The target is SKA complex subunit 1.

Target sequence: MRGRLTLAQINTTLQALHAAAASKYKILHQNPKSMPTAVCSLYHRFQEEETKETKGEIFVVEADLKEFTQLKMDKRFHTILNVLRHCQRVREVRGGRLVRYVLC

Starting nanobody binder, numbered sequentially like the target: QVQLAETGGGLVQPGGARTLSCAASESLFSYGVIGWYRQAPGKPRELVAEINSNGRANYGDSLKGRFTISRDNAANTVNLQMNNLAPEDTALYYCNAWAMGRRRIEDYWGQGTQVTVSS

Structure prediction before any mutation:
Amino acid sequence: MRGRLTLAQINTTLQALHAAAASKYKILHQNPKSMPTAVCSLYHRFQEEETKETKGEIFVVEADLKEFTQLKMDKRFHTILNVLRHCQRVREVRGGRLVRYVLC
Amino acid sequence: QVQLAETGGGLVQPGGARTLSCAASESLFSYGVIGWYRQAPGKPRELVAEINSNGRANYGDSLKGRFTISRDNAANTVNLQMNNLAPEDTALYYCNAWAMGRRRIEDYWGQGTQVTVSS
């Protein structure tokens, strides 16, 4: 039985994706030599996750959502993600056992 | 349209304290990375502190725990508490926000507020 989805729930998830992207790309913009070790580890992970297919795109992975938001990666989240893909607000790029959510 | 507005600047004596406040639009406050930068005359602009929407804070190297950034969810403000101020802290202080727009990260700046530390 599918739970009821509202526009507010969909927008909240989209905006959480946007918030995670803002945090990720702010770190990528900074000089890694001036970062605390934990932040520097994030910086290097972000660089390693870049692929030819995502170059020039804004994307996040589930680990970014866990790091920078309070979203739960449950069935409702995945249902909302399907809606966002249908509406062309999110594209999925898969590779290396990783799903990248490209923001469109 | 005004997305960020700084308040709290002015003249302060050495050793003194001051709180700067950045009022942000609802969307920038809720989902952006908001921070404070400063620029002294003849020097490059430098990060003072930043805080994301879930409260993760990051501080510039030269501040050594004298400054604290925080969010006030009731007022939609990001506040910078500055303690033990010295003449070296004299600068124009800017609020900045990084936020995802439709397809790209967008960078917003306030007008700046002057802090002058002098006897």
């Amino acid at each position: 039985m599918r739970g009821r989805l509202t526009l507010a729930q969909i927008n909240t998830t989209l905006q959480a994706l946007h918030a995670a992207a803002a945090s990720k790309y702010k770190i990528l913009h900074q000089n890694p030599k001036s970062m605390p070790t934990a932040v520097c580890s994030l910086y290097h992970r972000f660089q390693e996750e870049e692929t030819k297919e995502t170059k020039g795109e804004i994307f996040v992975v589930e680990a970014d959502l866990k790091e920078f938001t309070q979203l739960k990666m449950d069935k409702r989240f995945h249902t909302i993600l399907n809606v966002l893909r249908h509406c062309q607000r999110v594209r999925e790029v898969r590779g290396g056992r990783l799903v990248r959510y490209v923001l469109c | 349209q005004v997305q960020l507005a700084e308040t709290g600047g002015g003249l302060v004596q050495p050793g003194g304290a001051r709180t700067l406040s950045c009022a942000a639009s609802e969307s920038l406050f809720s989902y952006g990375v908001i921070g404070w930068y400063r620029q002294a005359p003849g020097k490059p602009r430098e990060l003072v502190a930043e805080i994301n929407s879930n409260g993760r804070a990051n501080y510039g190297d030269s501040l050594k725990g004298r400054f604290t950034i925080s969010r006030d969810n009731a007022a939609n403000t990001v506040n910078l508490q500055m303690n033990n101020l010295a003449p070296e802290d004299t600068a124009l202080y800017y609020c900045n926000a990084w936020a995802m727009g439709r397809r790209r990260i967008e960078d917003y700046w306030g007008q700046g507020t002057q802090v002058t530390v002098s006897s």

Every structure and outcome here is a computed prediction; none comes from an experiment.

## Candidate 1: Y31F and S53F

If the binder carried Y31F and S53F, would it bind more strongly?

Prediction: No, binding is expected to weaken. In CDR1, Y31 hydrogen-bonds to target Q15 and rests against target A19; phenylalanine, lacking the hydroxyl, keeps only nonpolar contact with Q15. In CDR2, F53 reaches target A19 and T69, but neighbouring N54 stops packing against target F68. Either edit could be responsible.

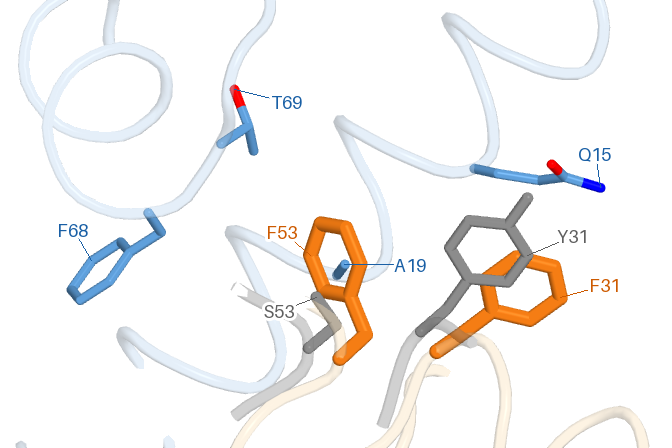
Y31F and S53F near target Q15, A19, F68 and T69, with old side chains gray, new ones orange and target residues blue. The close-ups each come from a single predicted structure, whose polar contacts are dashed; the text follows the consensus of the predictions, so the two can differ.

## Candidate 2: Y31Q, N58Y and M100Q

How do Y31Q, N58Y and M100Q affect complex formation?

Prediction: It is strongly disfavoured, and no reliable binding arrangement emerges. Binder N58 only grazes the target, whereas M100, in CDR3, lies against target H18, I58 and L103. Polar glutamine may suit that largely hydrophobic patch poorly, though the other edits could also contribute.

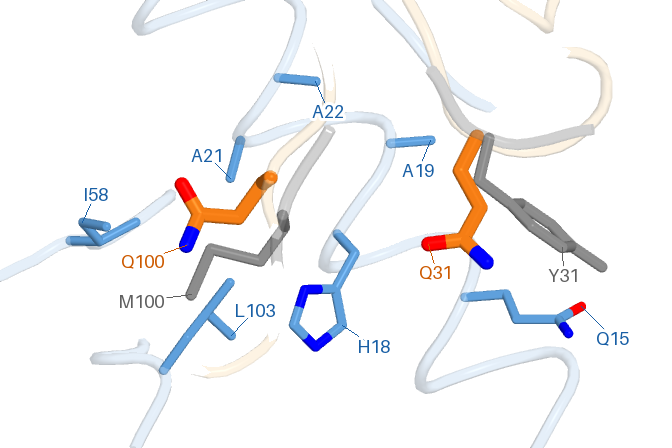
M100Q and Y31Q with target Q15, H18, A19, I58 and L103.

## Candidate 3: M100Y

After M100Y, does the binder attach better?

Prediction: No, it should attach about as before. Tyrosine covers the same target residues as methionine, H18, I58 and L103, so this patch appears to accept either a flexible nonpolar chain or an aromatic ring. The starting sequence remains the working design.

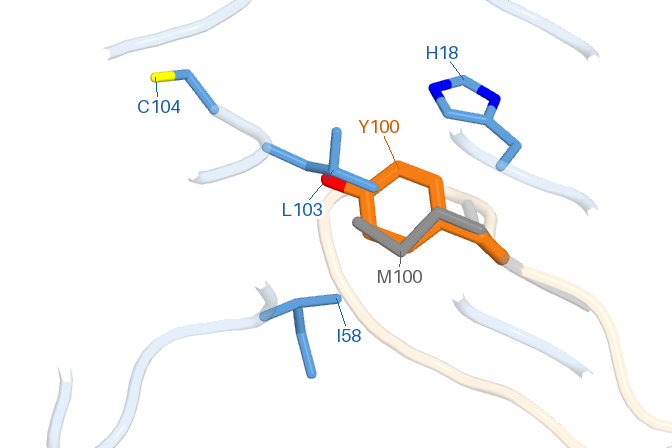
M100Y beside target H18, I58, L103 and C104.

## Candidate 4: N96T and R103N

What do N96T and R103N do to recognition of the target?

Prediction: Recognition looks essentially the same. In CDR3, N96 only brushes target K26, and R103 skims target I58 and C104. Neither replacement makes a lasting contact, so there is probably little to lose.

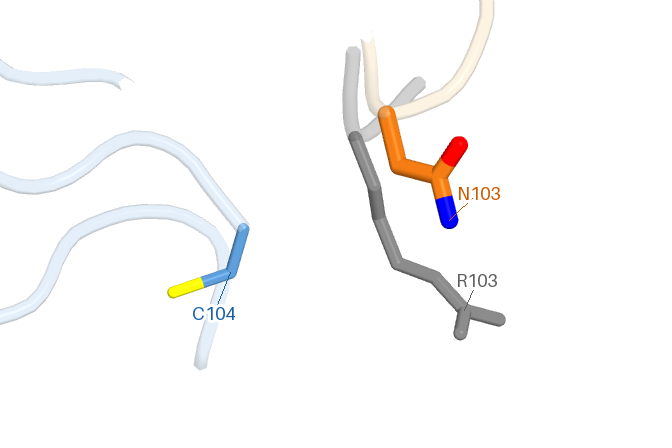
R103N near target C104.

## Candidate 5: S53V

Is S53V beneficial, detrimental or neutral?

Prediction: Detrimental. Valine settles against target A19, which serine hardly reaches. However, binder N52 loses its hydrogen bond to target S23, and binder R56 leaves target F68. The branched side chain may disturb its CDR2 neighbours at a cost greater than its own contribution.

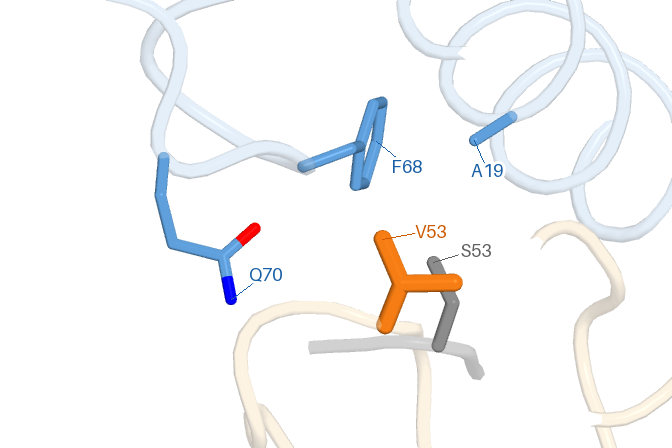
S53V with target A19, F68 and Q70.

## Candidate 6: E50Q

Would E50Q strengthen binding?

Prediction: No, the modelled binding weakens. In CDR2, E50 forms a salt bridge with target K26. Glutamine preserves the packing against that lysine and a hydrogen bond to target Q30, but has no charge. This nearly shape-preserving edit points to the salt bridge as what matters.

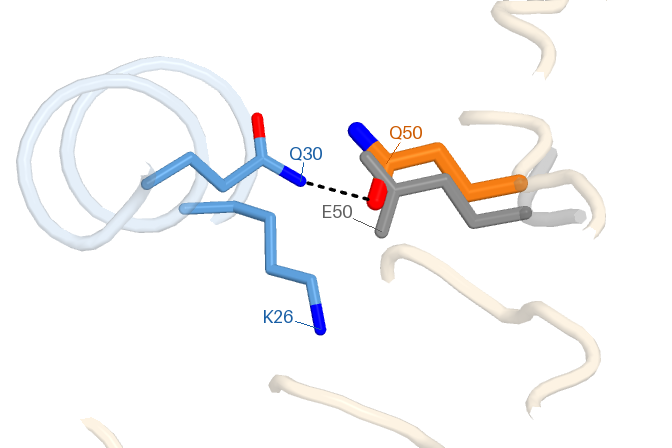
E50Q beside target K26 and Q30.

## Candidate 7: S30R, W98T and M100Y

What happens to complex formation with S30R, W98T and M100Y?

Prediction: It is favoured, and this becomes the working design. Binder position 30 has no stable contact before or after. In CDR3, W98 spans target Y25, K26 and H29, while the smaller threonine touches only K26. Y100 keeps methionine's partners. Binder I105 gains target A21 and I58, and Y31 loses its hydrogen bond to target Q15.

Removing the tryptophan may let CDR3 settle differently. M100Y alone was neutral, but no single edit can be credited.

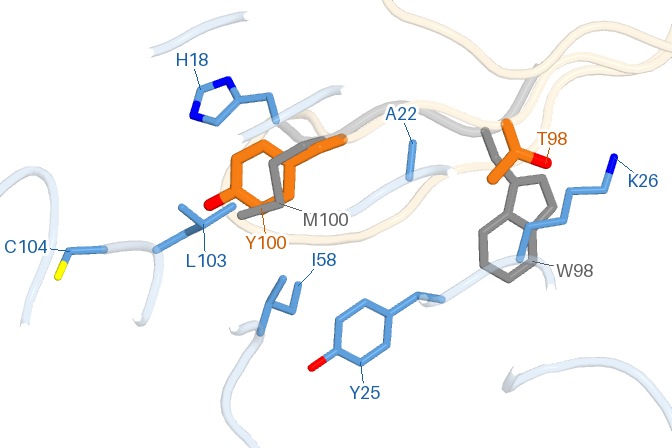
M100Y and W98T with target H18, Y25, K26, I58 and L103.

## Candidate 8: N52F, N96R and I105K

With N52F, N96R and I105K, does the binder attach better?

Prediction: No, it is expected to attach far less well, in a shifted position. F52 trades a hydrogen bond to target S23 for packing along that helix. N96, which hydrogen-bonds to target K26 in the working design, becomes a positive charge beside that lysine. K105 gives up isoleucine's contacts with target A21, Y25 and I58. Repulsion and lost hydrophobic contact are both plausible causes.

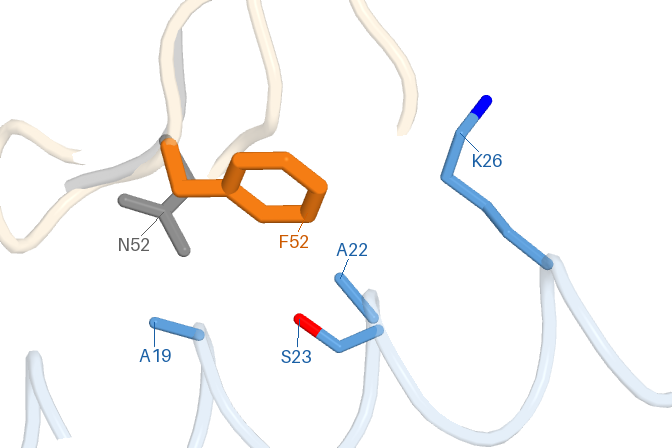
N52F near target A19, A22, S23 and K26, with the old binder laid onto the new pose.

## Candidate 9: S53D, R56E and R104Q

How do S53D, R56E and R104Q affect recognition?

Prediction: Recognition suffers badly, with no dependable placement of the binder. S53 and R104 have only marginal contacts, but R56 forms a salt bridge with target E67 and leans on target F68. Reversing its charge probably turns attraction into repulsion, although that edit is not tested alone.

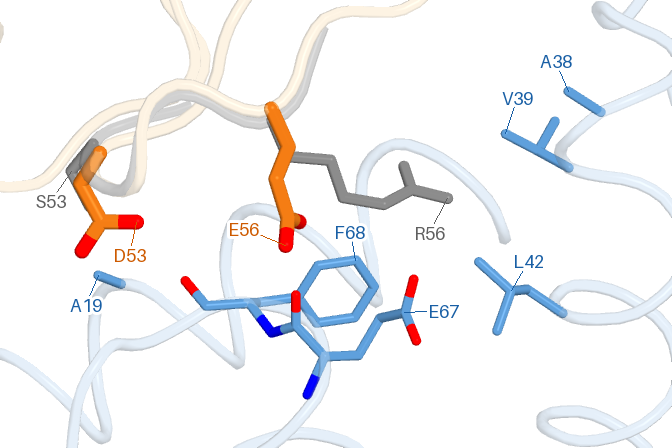
R56E and S53D near target A19, E67 and F68, with the variant laid onto the earlier pose.

## Candidate 10: Y100R and R104N

Are Y100R and R104N together beneficial, detrimental or neutral?

Prediction: Strongly detrimental. R100 retains target I58 and hydrogen-bonds to the backbone of target L103, but loses tyrosine's packing against L103 and H18. Binder position 104 scarcely touches the target either way. The likelier cause is a charged group replacing a ring on a largely hydrophobic patch.

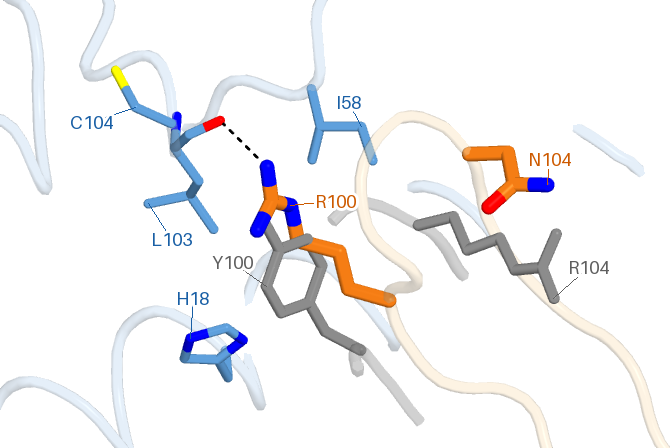
Y100R and R104N with target H18, I58, L103 and C104.

## Candidate 11: S53V

If the present working design carried S53V, would binding get stronger?

Prediction: No, computed binding stays about the same. Valine again meets target A19, while binder N52 and R56 lose the same contacts as before, and framework Y37 loses its hydrogen bond to target K26. The contacts do not explain why the edit is now tolerated.

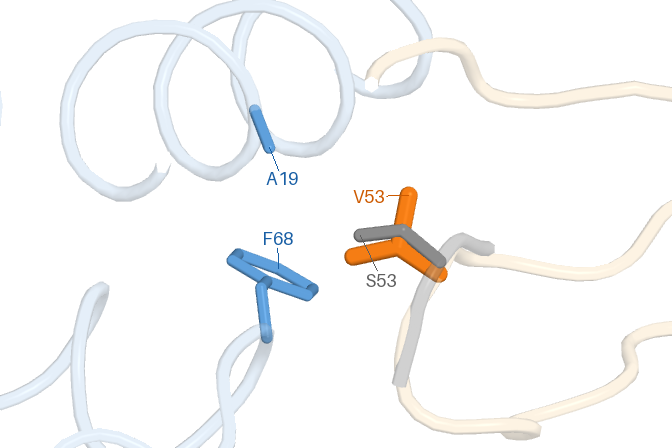
S53V near target A19 and F68.

## Candidate 12: Y31E, R56H and Y59D

How does complex formation respond to Y31E, R56H and Y59D?

Prediction: It is disfavoured, and the binder shifts. E31 touches target H18 instead of Q15, and D59 loses a faint contact. H56 stays against target F68 but lacks the salt bridge to target E67, while binder Y100 slips off target H18 and I58. These losses may outweigh new hydrogen bonds from CDR2 to the target backbone.

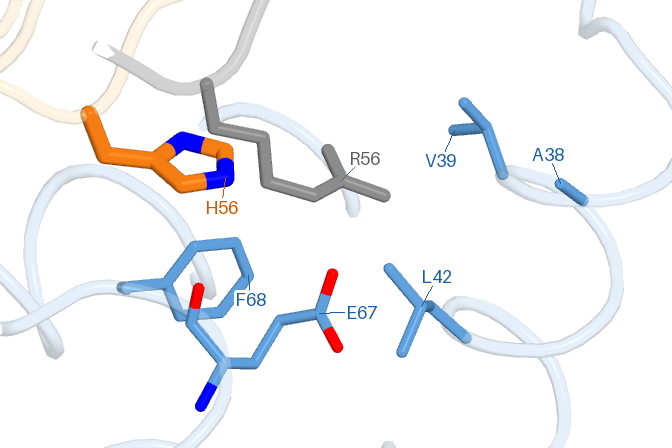
R56H with target V39, L42, E67 and F68.

## Candidate 13: Y31Q, N54Y and R56E

Does the binder attach better after Y31Q, N54Y and R56E?

Prediction: No, modelled attachment is far poorer, with no trustworthy complex. The edits replace Y31 against target Q15, N54 hydrogen-bonded to the backbone of target F68, and R56 paired with target E67. Charge reversal is again a suspect, but Y31Q also appeared in an earlier large setback.

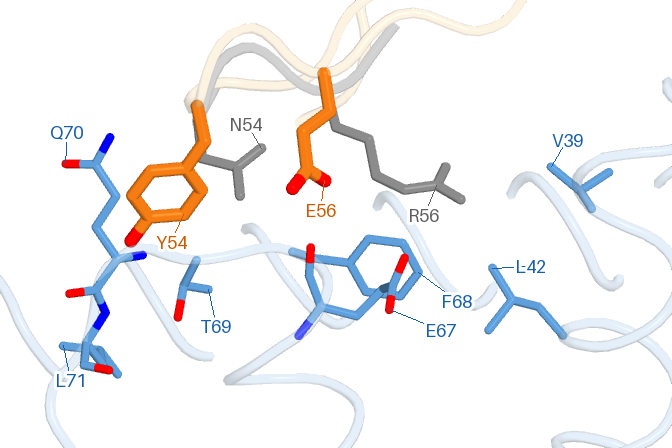
N54Y and R56E near target E67, F68, T69 and Q70, with the variant laid onto the earlier pose.

## Candidate 14: E50D, Y100F and I105F

What is the effect of E50D, Y100F and I105F on recognition?

Prediction: Recognition suffers. Aspartate keeps the charge but seems too short to maintain the salt bridge to target K26. F100 preserves tyrosine's contacts. The bulkier F105 keeps target Y25 and reaches H29, but leaves A21 and I58. The contacts implicate binder positions 50 and 105 without separating them.

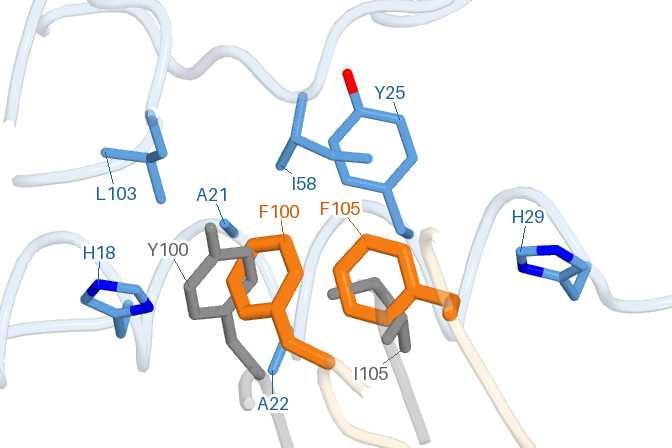
Y100F and I105F with target H18, A21, Y25, H29, I58 and L103.

## Candidate 15: I105D

Which label fits I105D: beneficial, detrimental or neutral?

Prediction: Detrimental, by a wide margin. Isoleucine nestles against target A21, Y25 and I58, whereas aspartate holds no lasting contact. The binder shifts, losing contacts with target Q15, S23 and K26. This single edit suggests that a hydrophobic side chain here anchors the wider interface.

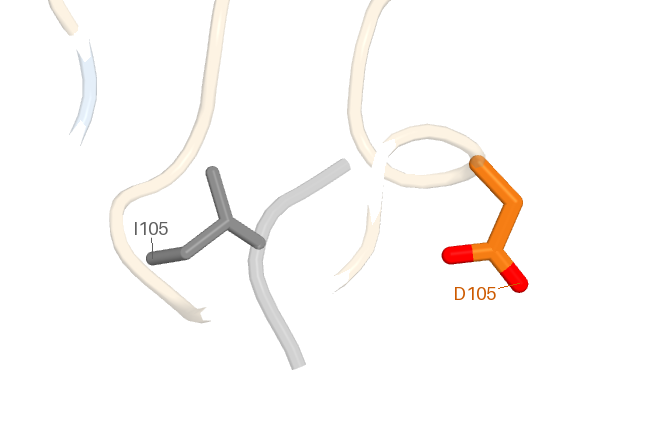
I105D, with the old binder laid onto the new pose and no target residue close enough to draw.

## Candidate 16: Y31T and R103G

Would Y31T and R103G make binding stronger?

Prediction: Yes, binding is expected to strengthen, and both edits enter the working design. Y31 touches only target Q15, while compact threonine fits against Q15, H18 and A19. G103 gives up arginine's contact with target C104. A closer fit to the helix could explain the gain, but glycine may also help by freeing CDR3.

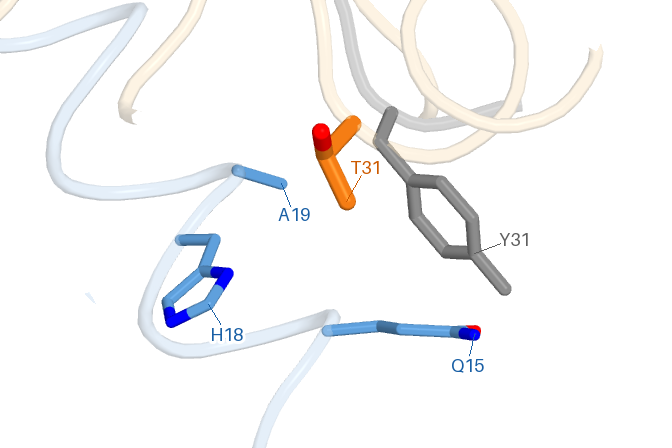
Y31T beside target Q15, H18 and A19.

## Candidate 17: N52I

How does N52I affect complex formation?

Prediction: It is favoured, and the edit is kept. Isoleucine exchanges asparagine's hydrogen bond to target S23 for packing against target F68. Binder R56 leaves that ring and gains a hydrogen bond to the backbone of target E67, while binder V33 reaches target K26. Covering the ring with a branched hydrophobic side chain appears worth more than the lost bond.

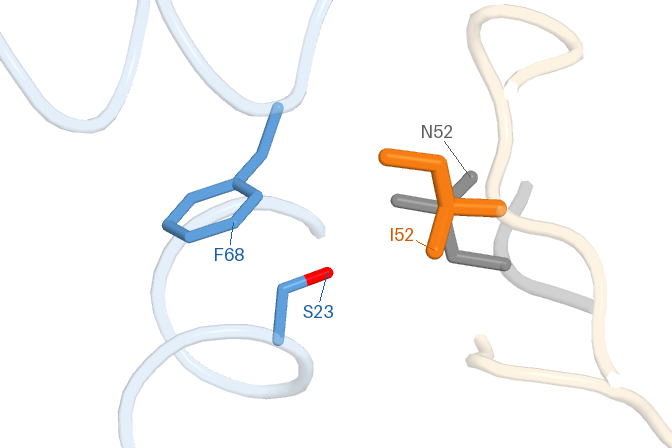
N52I with target S23 and F68.

## The final design

Candidate 17 is the best overall, carrying S30R, Y31T, N52I, W98T, M100Y and R103G. It is predicted to bind far better than the starting design, with a confidently modelled interface.

Final sequence: QVQLAETGGGLVQPGGARTLSCAASESLFRTGVIGWYRQAPGKPRELVAEIISNGRANYGDSLKGRFTISRDNAANTVNLQMNNLAPEDTALYYCNATAYGRGRIEDYWGQGTQVTVSS

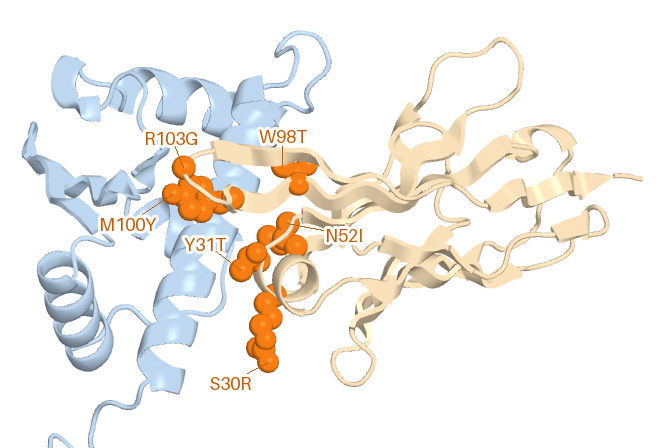
The final complex, with the target pale blue, the binder pale orange and side chains that differ from the start as orange spheres.

## What this target wants

The predictions favor hydrophobic cover on the target surface formed by H18, A21, Y25, I58 and L103. Isoleucine suits binder position 105, and tyrosine or methionine suits 100. Isoleucine at binder position 52 covers another nonpolar site, target F68.

They also favor complementary charges. Target K26 pairs with binder E50, whose charge and probably length matter, and is surrounded by binder V33, Y37, N96 and T98. Target E67 pairs with binder R56, while binder N54 hydrogen-bonds to the nearby backbone. Compact threonines at binder positions 31 and 98 fit along the target helix running from Q15 to K26, though each arrived with other edits.

The changes to avoid are aspartate at binder position 105 and loss of the charge at 50. Candidates with several edits also argue against charged or small polar groups at 100, a positive charge beside target K26 and a negative one beside target E67. Enlarging binder S53 brings no predicted gain in any form tried.